# A nanobody against a DUF559 domain-containing protein

The surface this nanobody covers on its target, a DUF559 domain-containing protein, is mostly helical and mixes hydrophobic side chains with polar and charged ones. All structures and outcomes here come from computer models, and none has been checked by experiment.

Target: MNESNESIYDKMTNAEREVAELLKEMGIKWRYEHPVFVWDENKRPRVWAPDFLLVHFGIYIEVCGSKNFNYEYRRKIFDYNGYRVIFLHLYKEPNKWKNHFMDYLRLFINCRCRKLDEVLLKKK

Starting nanobody: QVQLQESGGGLVQAGGSLRLSCAVSGINLLLANIYWYRQAPGKQRELVAIINVLGSAKYADSAKGRFTISRDNTKNTVYLQMDNLKPEDTAVYYCNAKHGDGEYWGQGTQVTVSS

Predicted starting complex, target first:
Amino acid sequence: MNESNESIYDKMTNAEREVAELLKEMGIKWRYEHPVFVWDENKRPRVWAPDFLLVHFGIYIEVCGSKNFNYEYRRKIFDYNGYRVIFLHLYKEPNKWKNHFMDYLRLFINCRCRKLDEVLLKKK
Amino acid sequence: QVQLQESGGGLVQAGGSLRLSCAVSGINLLLANIYWYRQAPGKQRELVAIINVLGSAKYADSAKGRFTISRDNTKNTVYLQMDNLKPEDTAVYYCNAKHGDGEYWGQGTQVTVSS
């Protein structure tokens, strides 16, 4: 359980609270609105704060609440900067967002390990 | 905290079978890659089998066709079924888990295959 008693959960949207509950249920340690450095498309420095950092995995979550927000732009900038970010659309996909989360989380974890595993298996 | 406990080792005749278990606590097995290594006396530790977070299994050449790695998420346990055992399989077998930025090892279980 993260230790900020009153302020962190009070600052969350309902969608963010649902994500935090899933992370708690799975035993995943997280930090809320952890700032990251990015270069934007004009190569200017910016500080952005994804909604969650999964501390021991180095993977971020953006909880997408608004249909009018340009999440594709944020995705491109995060990708350009090498951040692994899972975008979750809880209201657009209320019955599927948990499966989407698990699919991308496992894919990111597998991508980090795949090449090393192949090398280790071929070691004489 | 995080604990990996191997069991199921022992003495077996050549051609026989053993099933090793790795009981995992303190991490979510669904988010872990699990590895079986072995080390014979005087030899370097070698990787035998992998089961990744997607549930895919991979094997070293020495293990292919004879060993099967599997996972039971309800028991938070990973298994290594070893069939058609050979004296060359004699070693201490270790369970290893990679979970996020952490790497964890069990204490090992001895497998001895007599000719």
């Amino acid at each position: 359980m993260n230790e900020s008693n009153e302020s962190i959960y009070d600052k969350m949207t309902n969608a963010e609270r649902e994500v935090a509950e899933l992370l708690k249920e799975m035993g995943i340690k997280w930090r809320y609105e952890h700032p990251v450095f990015v270069w934007d498309e004009n190569k200017r420095p910016r500080v952005w704060a994804p909604d969650f950092l999964l501390v021991h995995f180095g993977i971020y979550i953006e909880v997408c609440g608004s249909k009018n927000f340009n999440y594709e732009y944020r995705r491109k900038i995060f990708d350009y900067n090498g951040y692994r970010v899972i975008f979750l659309h809880l209201y657009k996909e209320p019955n599927k967002w948990k499966n989407h989360f698990m699919d991308y989380l496992r894919l990111f974890i597998n991508c980090r390990c795949r090449k090393l595993d192949e090398v280790l298996l071929k070691k004489k | 905290q995080v604990q990996l406990q191997e069991s199921g080792g022992g003495l077996v005749q050549a051609g026989g079978s053993l099933r090793l278990s790795c009981a995992v606590s303190g991490i979510n097995l669904l988010l872990a890659n699990i590895y079986w290594y072995r080390q014979a006396p005087g030899k370097q530790r070698e990787l035998v089998a992998i089961i990744n977070v997607l549930g895919s299994a991979k094997y070293a050449d020495s293990a292919k066709g004879r060993f099967t790695i599997s996972r039971d998420n309800t028991k938070n346990t990973v298994y290594l079924q070893m069939d058609n055992l050979k004296p060359e399989d004699t070693a201490v077998y270790y369970c290893n888990a990679k979970h996020g930025d952490g790497e964890y090892w069990g204490q090992g279980t001895q497998v001895t295959v007599s000719s």

Numbering is sequential along each chain, with no antibody scheme applied. Every edit is to the nanobody, whose binding loops are CDR1, CDR2 and CDR3. Each variant is built from and compared with the reference, the best design so far.

## 1. Position 50

Q: What does I to G at position 50, in CDR2, do?

A: It is predicted to weaken binding greatly. Nanobody I50 rests against target D117 and L121. Glycine has no side chain, so it probably leaves a gap there. The model cannot place the variant reliably, so its new contacts are unknown.

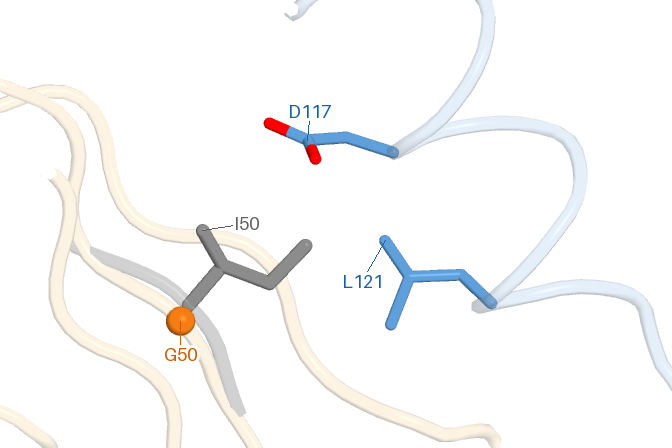
I to G at position 50, overlaid on the reference pose near target D117 and L121, with the old side chain gray, the new orange and target residues blue. Each close-up shows one of several predicted models, with close polar atoms joined by dashes; the discussion ignores those that don't recur across predictions.

## 2. Positions 31, 58, 59 and 100

Q: What follows from L to E at position 31, K to R at 58, Y to H at 59 and G to H at 100?

A: The predicted effect is strongly negative, and the binding geometry becomes uncertain. Nanobody L31, in CDR1, sits in a hydrophobic patch formed by target M26, I28, F57, L105 and I109. Burying a charge there is a likely cost, though the edits cannot be separated. Nanobody K58 leans on target L121, while the other two positions only graze the target.

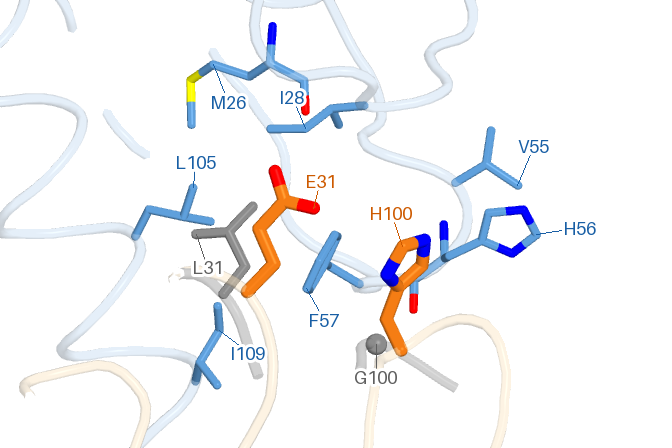
L to E at position 31 and G to H at 100, overlaid near target M26, H56 and F57.

## 3. Positions 50, 52, 53 and 98

Q: How does a variant fare with I to H at position 50, N to D at 52, V to Q at 53 and K to Y at 98?

A: It comes out far behind in the prediction, without a dependable placement. In CDR2, V53 lies against target R106, I109 and N110, and N52 hydrogen-bonds to target N110. Polar replacements at 50 and 53 may spoil the packing, and aspartate lacks asparagine's hydrogen-bond donor. Nanobody K98 is peripheral.

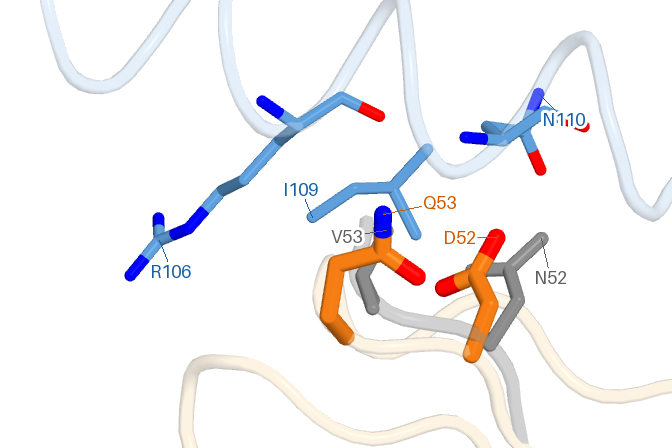
V to Q at position 53 and N to D at 52, overlaid near target R106, I109 and N110.

## 4. Positions 30, 31 and 59

Q: What about L to R at position 30, L to R at 31 and Y to I at 59?

A: Together they are predicted to destabilize the complex severely, leaving no clear binding mode. Position 31 again brings a charge to the hydrophobic patch. Position 30 brushes target R106, which could repel an arginine. Either might contribute.

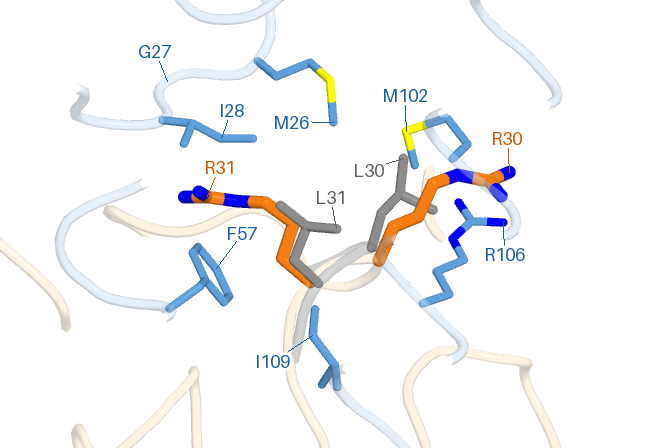
L to R at positions 30 and 31, overlaid near target M26, F57 and R106.

## 5. Position 101

Q: What happens with D to S at position 101, in CDR3?

A: Binding is predicted to weaken sharply. Nanobody D101 packs against target H56 and hydrogen-bonds to it through both backbone and side chain. Serine is shorter and uncharged, so it probably cannot replace the carboxylate, although the modelled arrangement is too uncertain to tell.

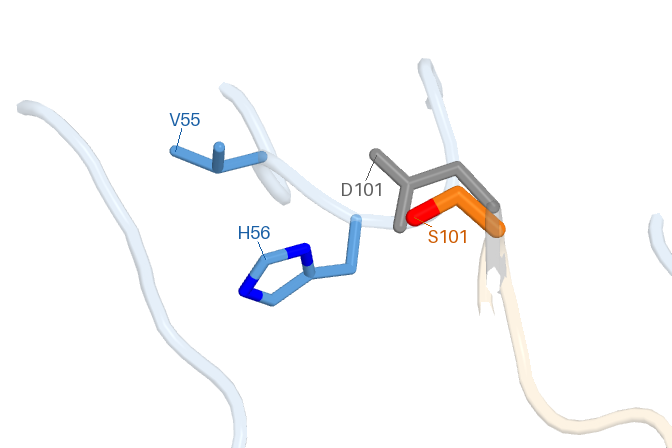
D to S at position 101, beside target V55 and H56.

## 6. Positions 30, 31, 35 and 100

Q: What results from L to R at position 30, L to M at 31, Y to E at 35 and G to L at 100?

A: The predicted effect is large and negative, with no settled orientation. Nanobody Y35, in CDR1, packs against and hydrogen-bonds to target D117. Glutamate would put two acids together, which is one plausible problem. Methionine keeps position 31 hydrophobic, but its own effect is hidden among the other edits.

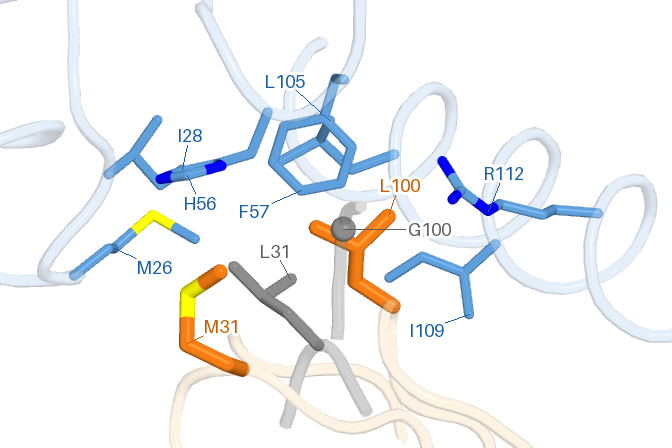
L to M at position 31 and G to L at 100, near target M26, F57 and R112.

## 7. Positions 34, 52 and 99

Q: What do I to M at position 34, N to R at 52 and H to A at 99 do?

A: This variant comes out ahead in the prediction and becomes the reference, keeping all three edits. Where nanobody N52 hydrogen-bonded to target N110, R52 bonds to the backbone of target N110 and R112 and forms a salt bridge with D117. These bonds may outweigh its closeness to the positive target R114, although no variant isolates the arginine. Position 34 has no steady target contact, and alanine at 99 gives up most of histidine's packing on target F57.

Elsewhere, nanobody L30, N33 and L54 gain hydrogen bonds to target R106, I109 and N110, respectively. Nanobody N28 loses its bond to target M26, and K58 leaves target L121.

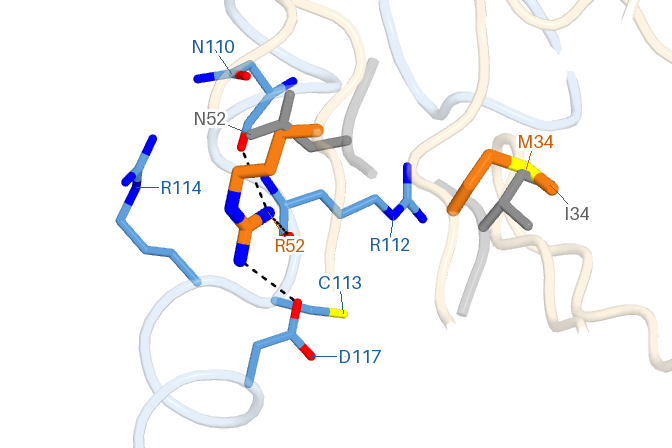
N to R at position 52 and I to M at 34, with target N110, R112, R114 and D117.

## 8. Positions 50, 53 and 100

Q: What comes of I to M at position 50, V to K at 53 and G to Y at 100?

A: The prediction puts this variant far behind and gives it no reliable placement. Lysine replaces a compact valine with a long positive chain beside target R106. Tyrosine adds bulk where the backbone of nanobody G100 now hydrogen-bonds to target R112. Both are possible causes, as is the changed shape at 50.

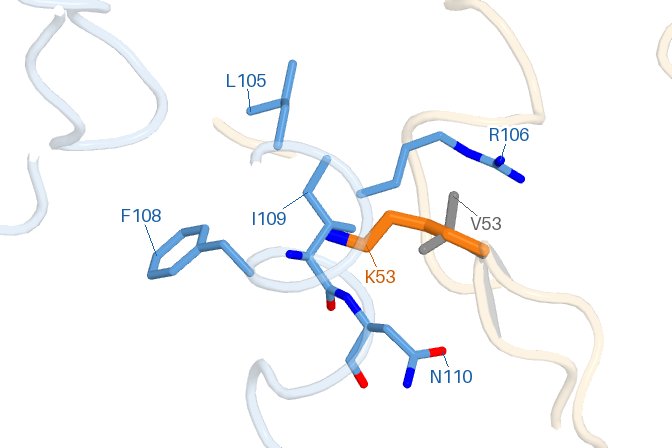
V to K at position 53, overlaid near target R106, I109 and N110.

## 9. Position 56

Q: What is the effect of S to Y at position 56, in CDR2?

A: It is predicted to destabilize the complex greatly, and no convincing pose emerges. Nanobody S56 hardly reaches target N110, so its contacts do not explain the result. A large ring might disturb the loop.

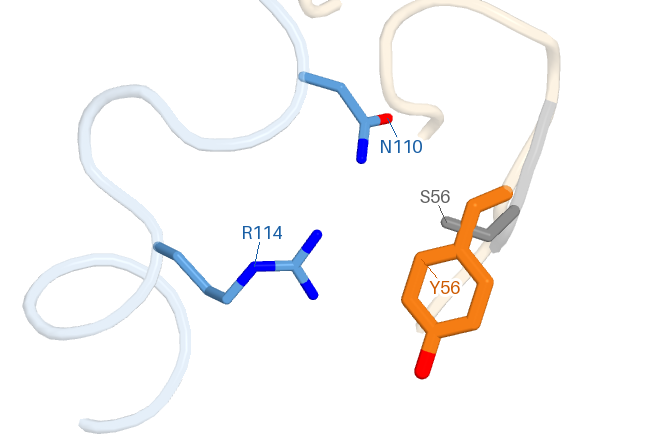
S to Y at position 56, overlaid near target N110 and R114.

## 10. Positions 31, 52, 54 and 101

Q: How do L to Y at position 31, R to A at 52, L to E at 54 and D to L at 101 combine?

A: They are predicted to weaken binding greatly, and the placement is unresolved. Alanine cannot keep the salt bridge to target D117, and leucine lacks a polar group for target H56. The variant also puts a bulky ring in the hydrophobic patch and a charge where nanobody L54 lies on target R106, L107 and N110. Their separate costs are unknown.

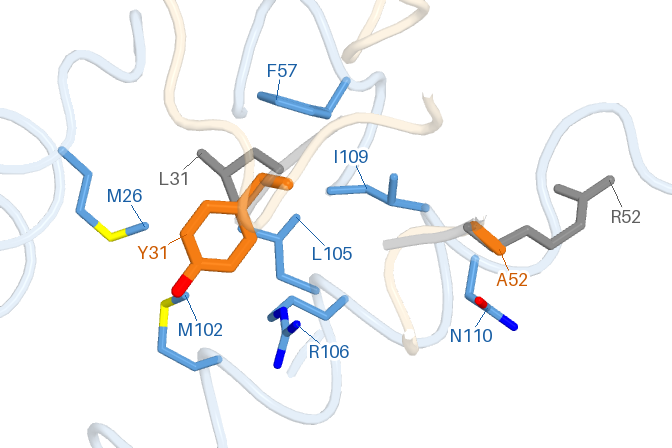
L to Y at position 31 and R to A at 52, overlaid near target M26, F57 and N110.

## 11. Positions 50, 54 and 100

Q: What happens with I to M at position 50, L to F at 54 and G to A at 100?

A: The predicted effect is strongly negative, with an uncertain pose. Positions 50 and 54 stay hydrophobic, and 100 gains only a methyl group. This suggests that shape or backbone flexibility matters at one or more of them.

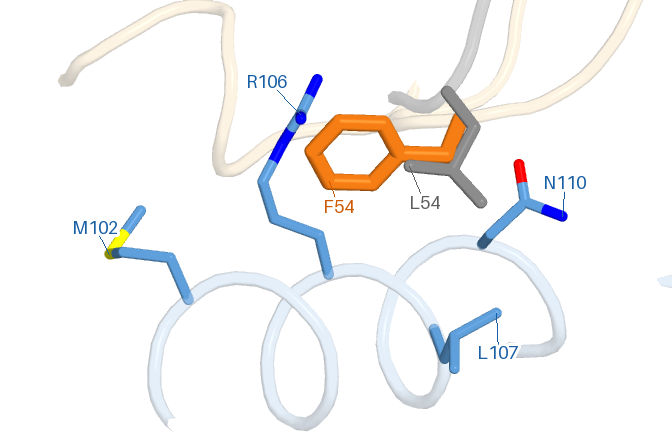
L to F at position 54, overlaid near target R106, L107 and N110.

## 12. Position 59

Q: What does Y to E at position 59, in CDR2, do?

A: The variant falls far behind in the prediction and cannot be placed with confidence. Nanobody Y59 only skims target L121, too little contact to explain the loss. The ring may instead support the nanobody's own structure.

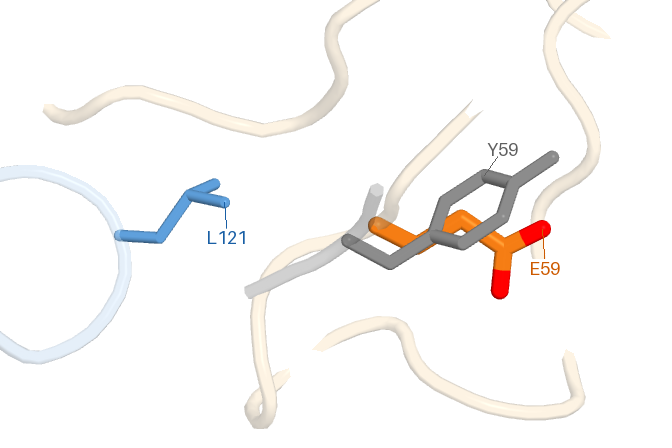
Y to E at position 59, overlaid near target L121.

## 13. Position 35

Q: What about Y to Q at position 35?

A: A large weakening of binding is predicted, with no trustworthy geometry. Glutamine can donate a hydrogen bond, but it lacks tyrosine's reach and flat ring. Target D117 therefore seems to need more from this position than polarity.

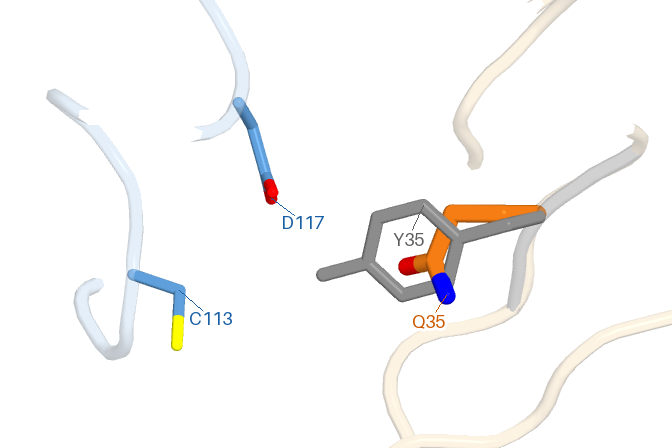
Y to Q at position 35, overlaid near target C113 and D117.

## 14. Position 53

Q: How does V to F at position 53 fare?

A: It is predicted to destabilize the complex severely, leaving the pose in doubt. Nanobody V53 fits against target R106, I109 and N110, close enough for its backbone to bond to R106. Phenylalanine is probably too large, as the glutamine and lysine tried earlier may also be.

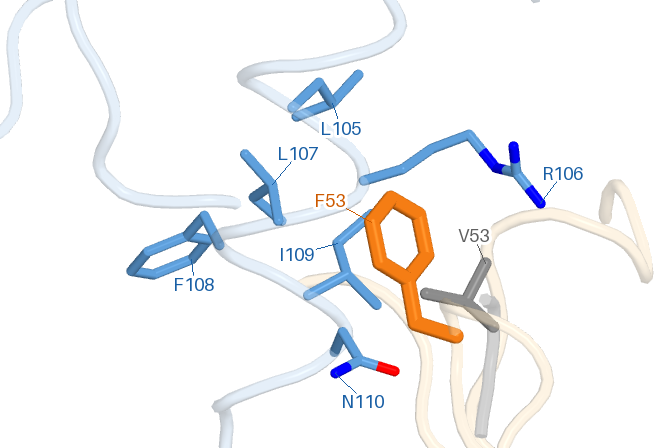
V to F at position 53, overlaid near target R106, I109 and N110.

## 15. Positions 27, 31, 54 and 58

Q: What follows from I to L at position 27, L to V at 31, L to T at 54 and K to R at 58?

A: The predicted effect is positive, and all four edits enter the new reference. Nanobody V31 keeps target M26, I28 and L105 but no longer packs against F57 or I109. Nanobody L27 now brushes target M26 and G27, N28 gains packing and a backbone bond with target M26, and A99 settles on target F57. Like the lysine before it, nanobody R58 forms a salt bridge with target E118, but it avoids the close approach to R114.

Nanobody T54 keeps only its packing on target N110. Backbone bonds from nanobody L30 and V53 to target R106 disappear, as does the packing of R52 on target N110. No single edit can be credited with the net gain.

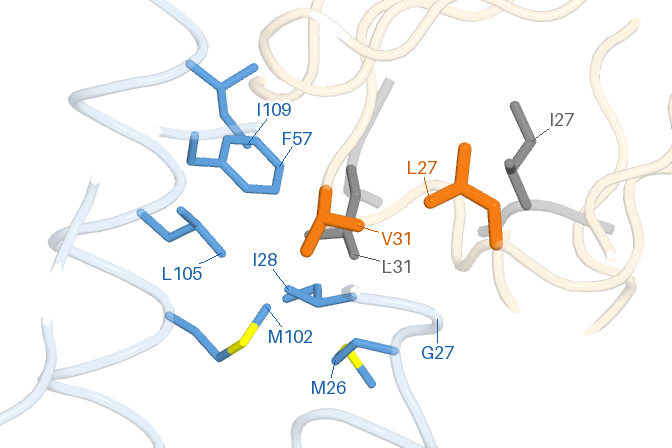
L to V at position 31 and I to L at 27, with target M26, G27, I28 and L105.

## 16. Positions 31, 35, 99 and 104

Q: What results from V to L at position 31, Y to R at 35, A to L at 99 and Y to W at 104?

A: This variant comes out far behind in the prediction, with no dependable pose. Leucine occupies 31 in earlier references, so it is a less likely cause. Losing the tyrosine at target D117 fits the result at 35 alone, even though arginine offers an opposite charge. Leucine at 99 might also crowd target F57, while position 104 scarcely meets target H56.

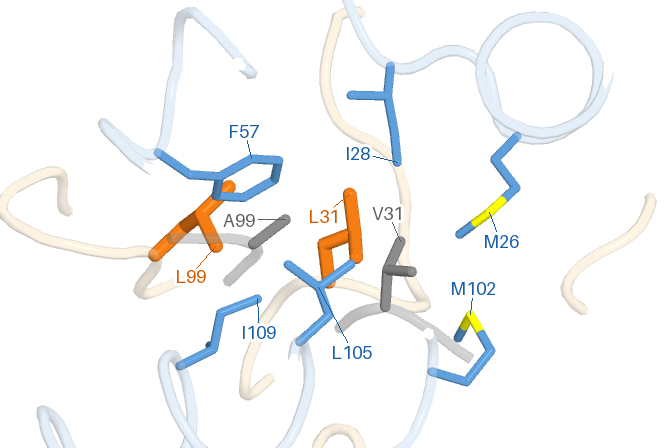
V to L at position 31 and A to L at 99, near target M26, I28 and F57.

## 17. Position 54

Q: What does T to L at position 54 do?

A: It is predicted to strengthen binding, and the variant becomes the reference. Threonine packs only on target N110, whereas leucine also covers R106 and makes a backbone hydrogen bond to N110. The bonds from nanobody L30 and V53 to target R106 return, along with the packing of R52 on target N110. The longer hydrophobic side chain appears to seat the loop better, suggesting that variant 15 gains despite its threonine.

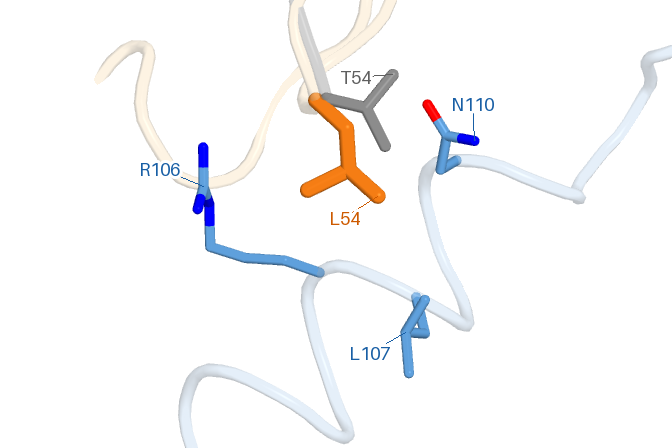
T to L at position 54, beside target R106, L107 and N110.

## 18. Position 100

Q: What is the effect of G to D at position 100, in CDR3?

A: The predicted effect is strongly negative, and the placement is unreliable. Nanobody G100 only lightly touches target H56, F57 and R112, so lost contacts explain little. Every variant replacing it falls behind, though only this one isolates the position. The loop may need glycine's small size or flexibility.

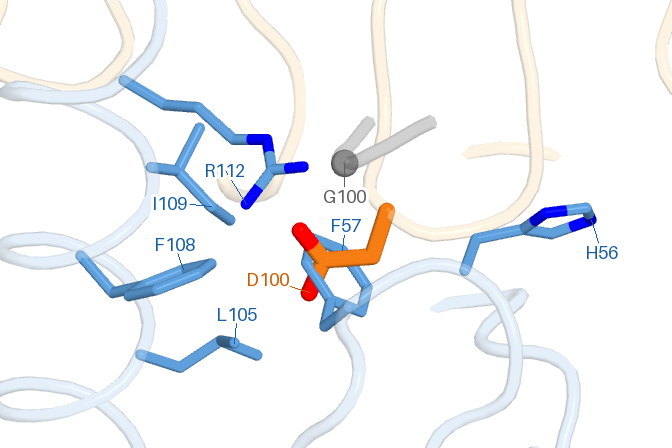
G to D at position 100, overlaid near target H56, F57 and R112.

## The best design

Variant 17 is the best overall. It comes out far ahead of the start in the prediction, with a confidently modelled interface. It carries I to L at position 27, L to V at 31, I to M at 34, N to R at 52, K to R at 58 and H to A at 99.

Final nanobody: QVQLQESGGGLVQAGGSLRLSCAVSGLNLLVANMYWYRQAPGKQRELVAIIRVLGSARYADSAKGRFTISRDNTKNTVYLQMDNLKPEDTAVYYCNAKAGDGEYWGQGTQVTVSS

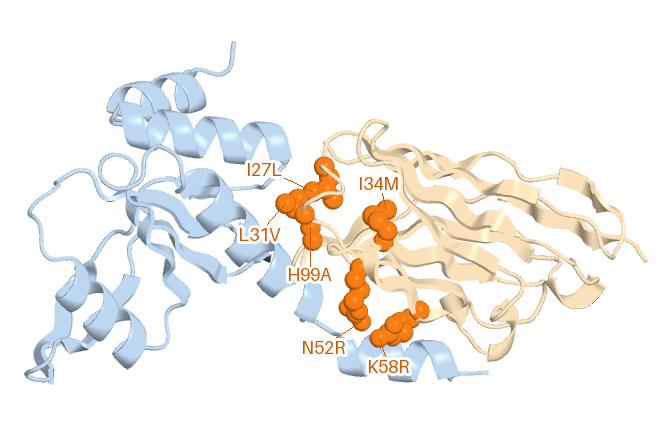
The final complex, with the target pale blue, the nanobody pale orange and side chains that differ from the start as orange spheres.

## What this target wants

The predictions favor a modest aliphatic side chain, valine or leucine, at nanobody position 31, facing target M26, I28 and L105. Against target R106, I109 and N110, they favor a compact valine at 53 beside leucine at 54. Nanobody I50 and framework L47 supply hydrophobic cover for target L121.

The favored polar partners are nanobody Y35 and R52 for target D117, R58 for target E118, and D101 for target H56. Support for the two arginines comes only from combined edits.

The predictions argue against bulk at 53, stripping the side chain at 50, and replacing Y35 or D101. Charge at 31 also looks unfavorable, though it is never tried alone. Finally, they favor keeping nanobody S56, Y59 and G100, where a single edit can be costly despite little contact with the target.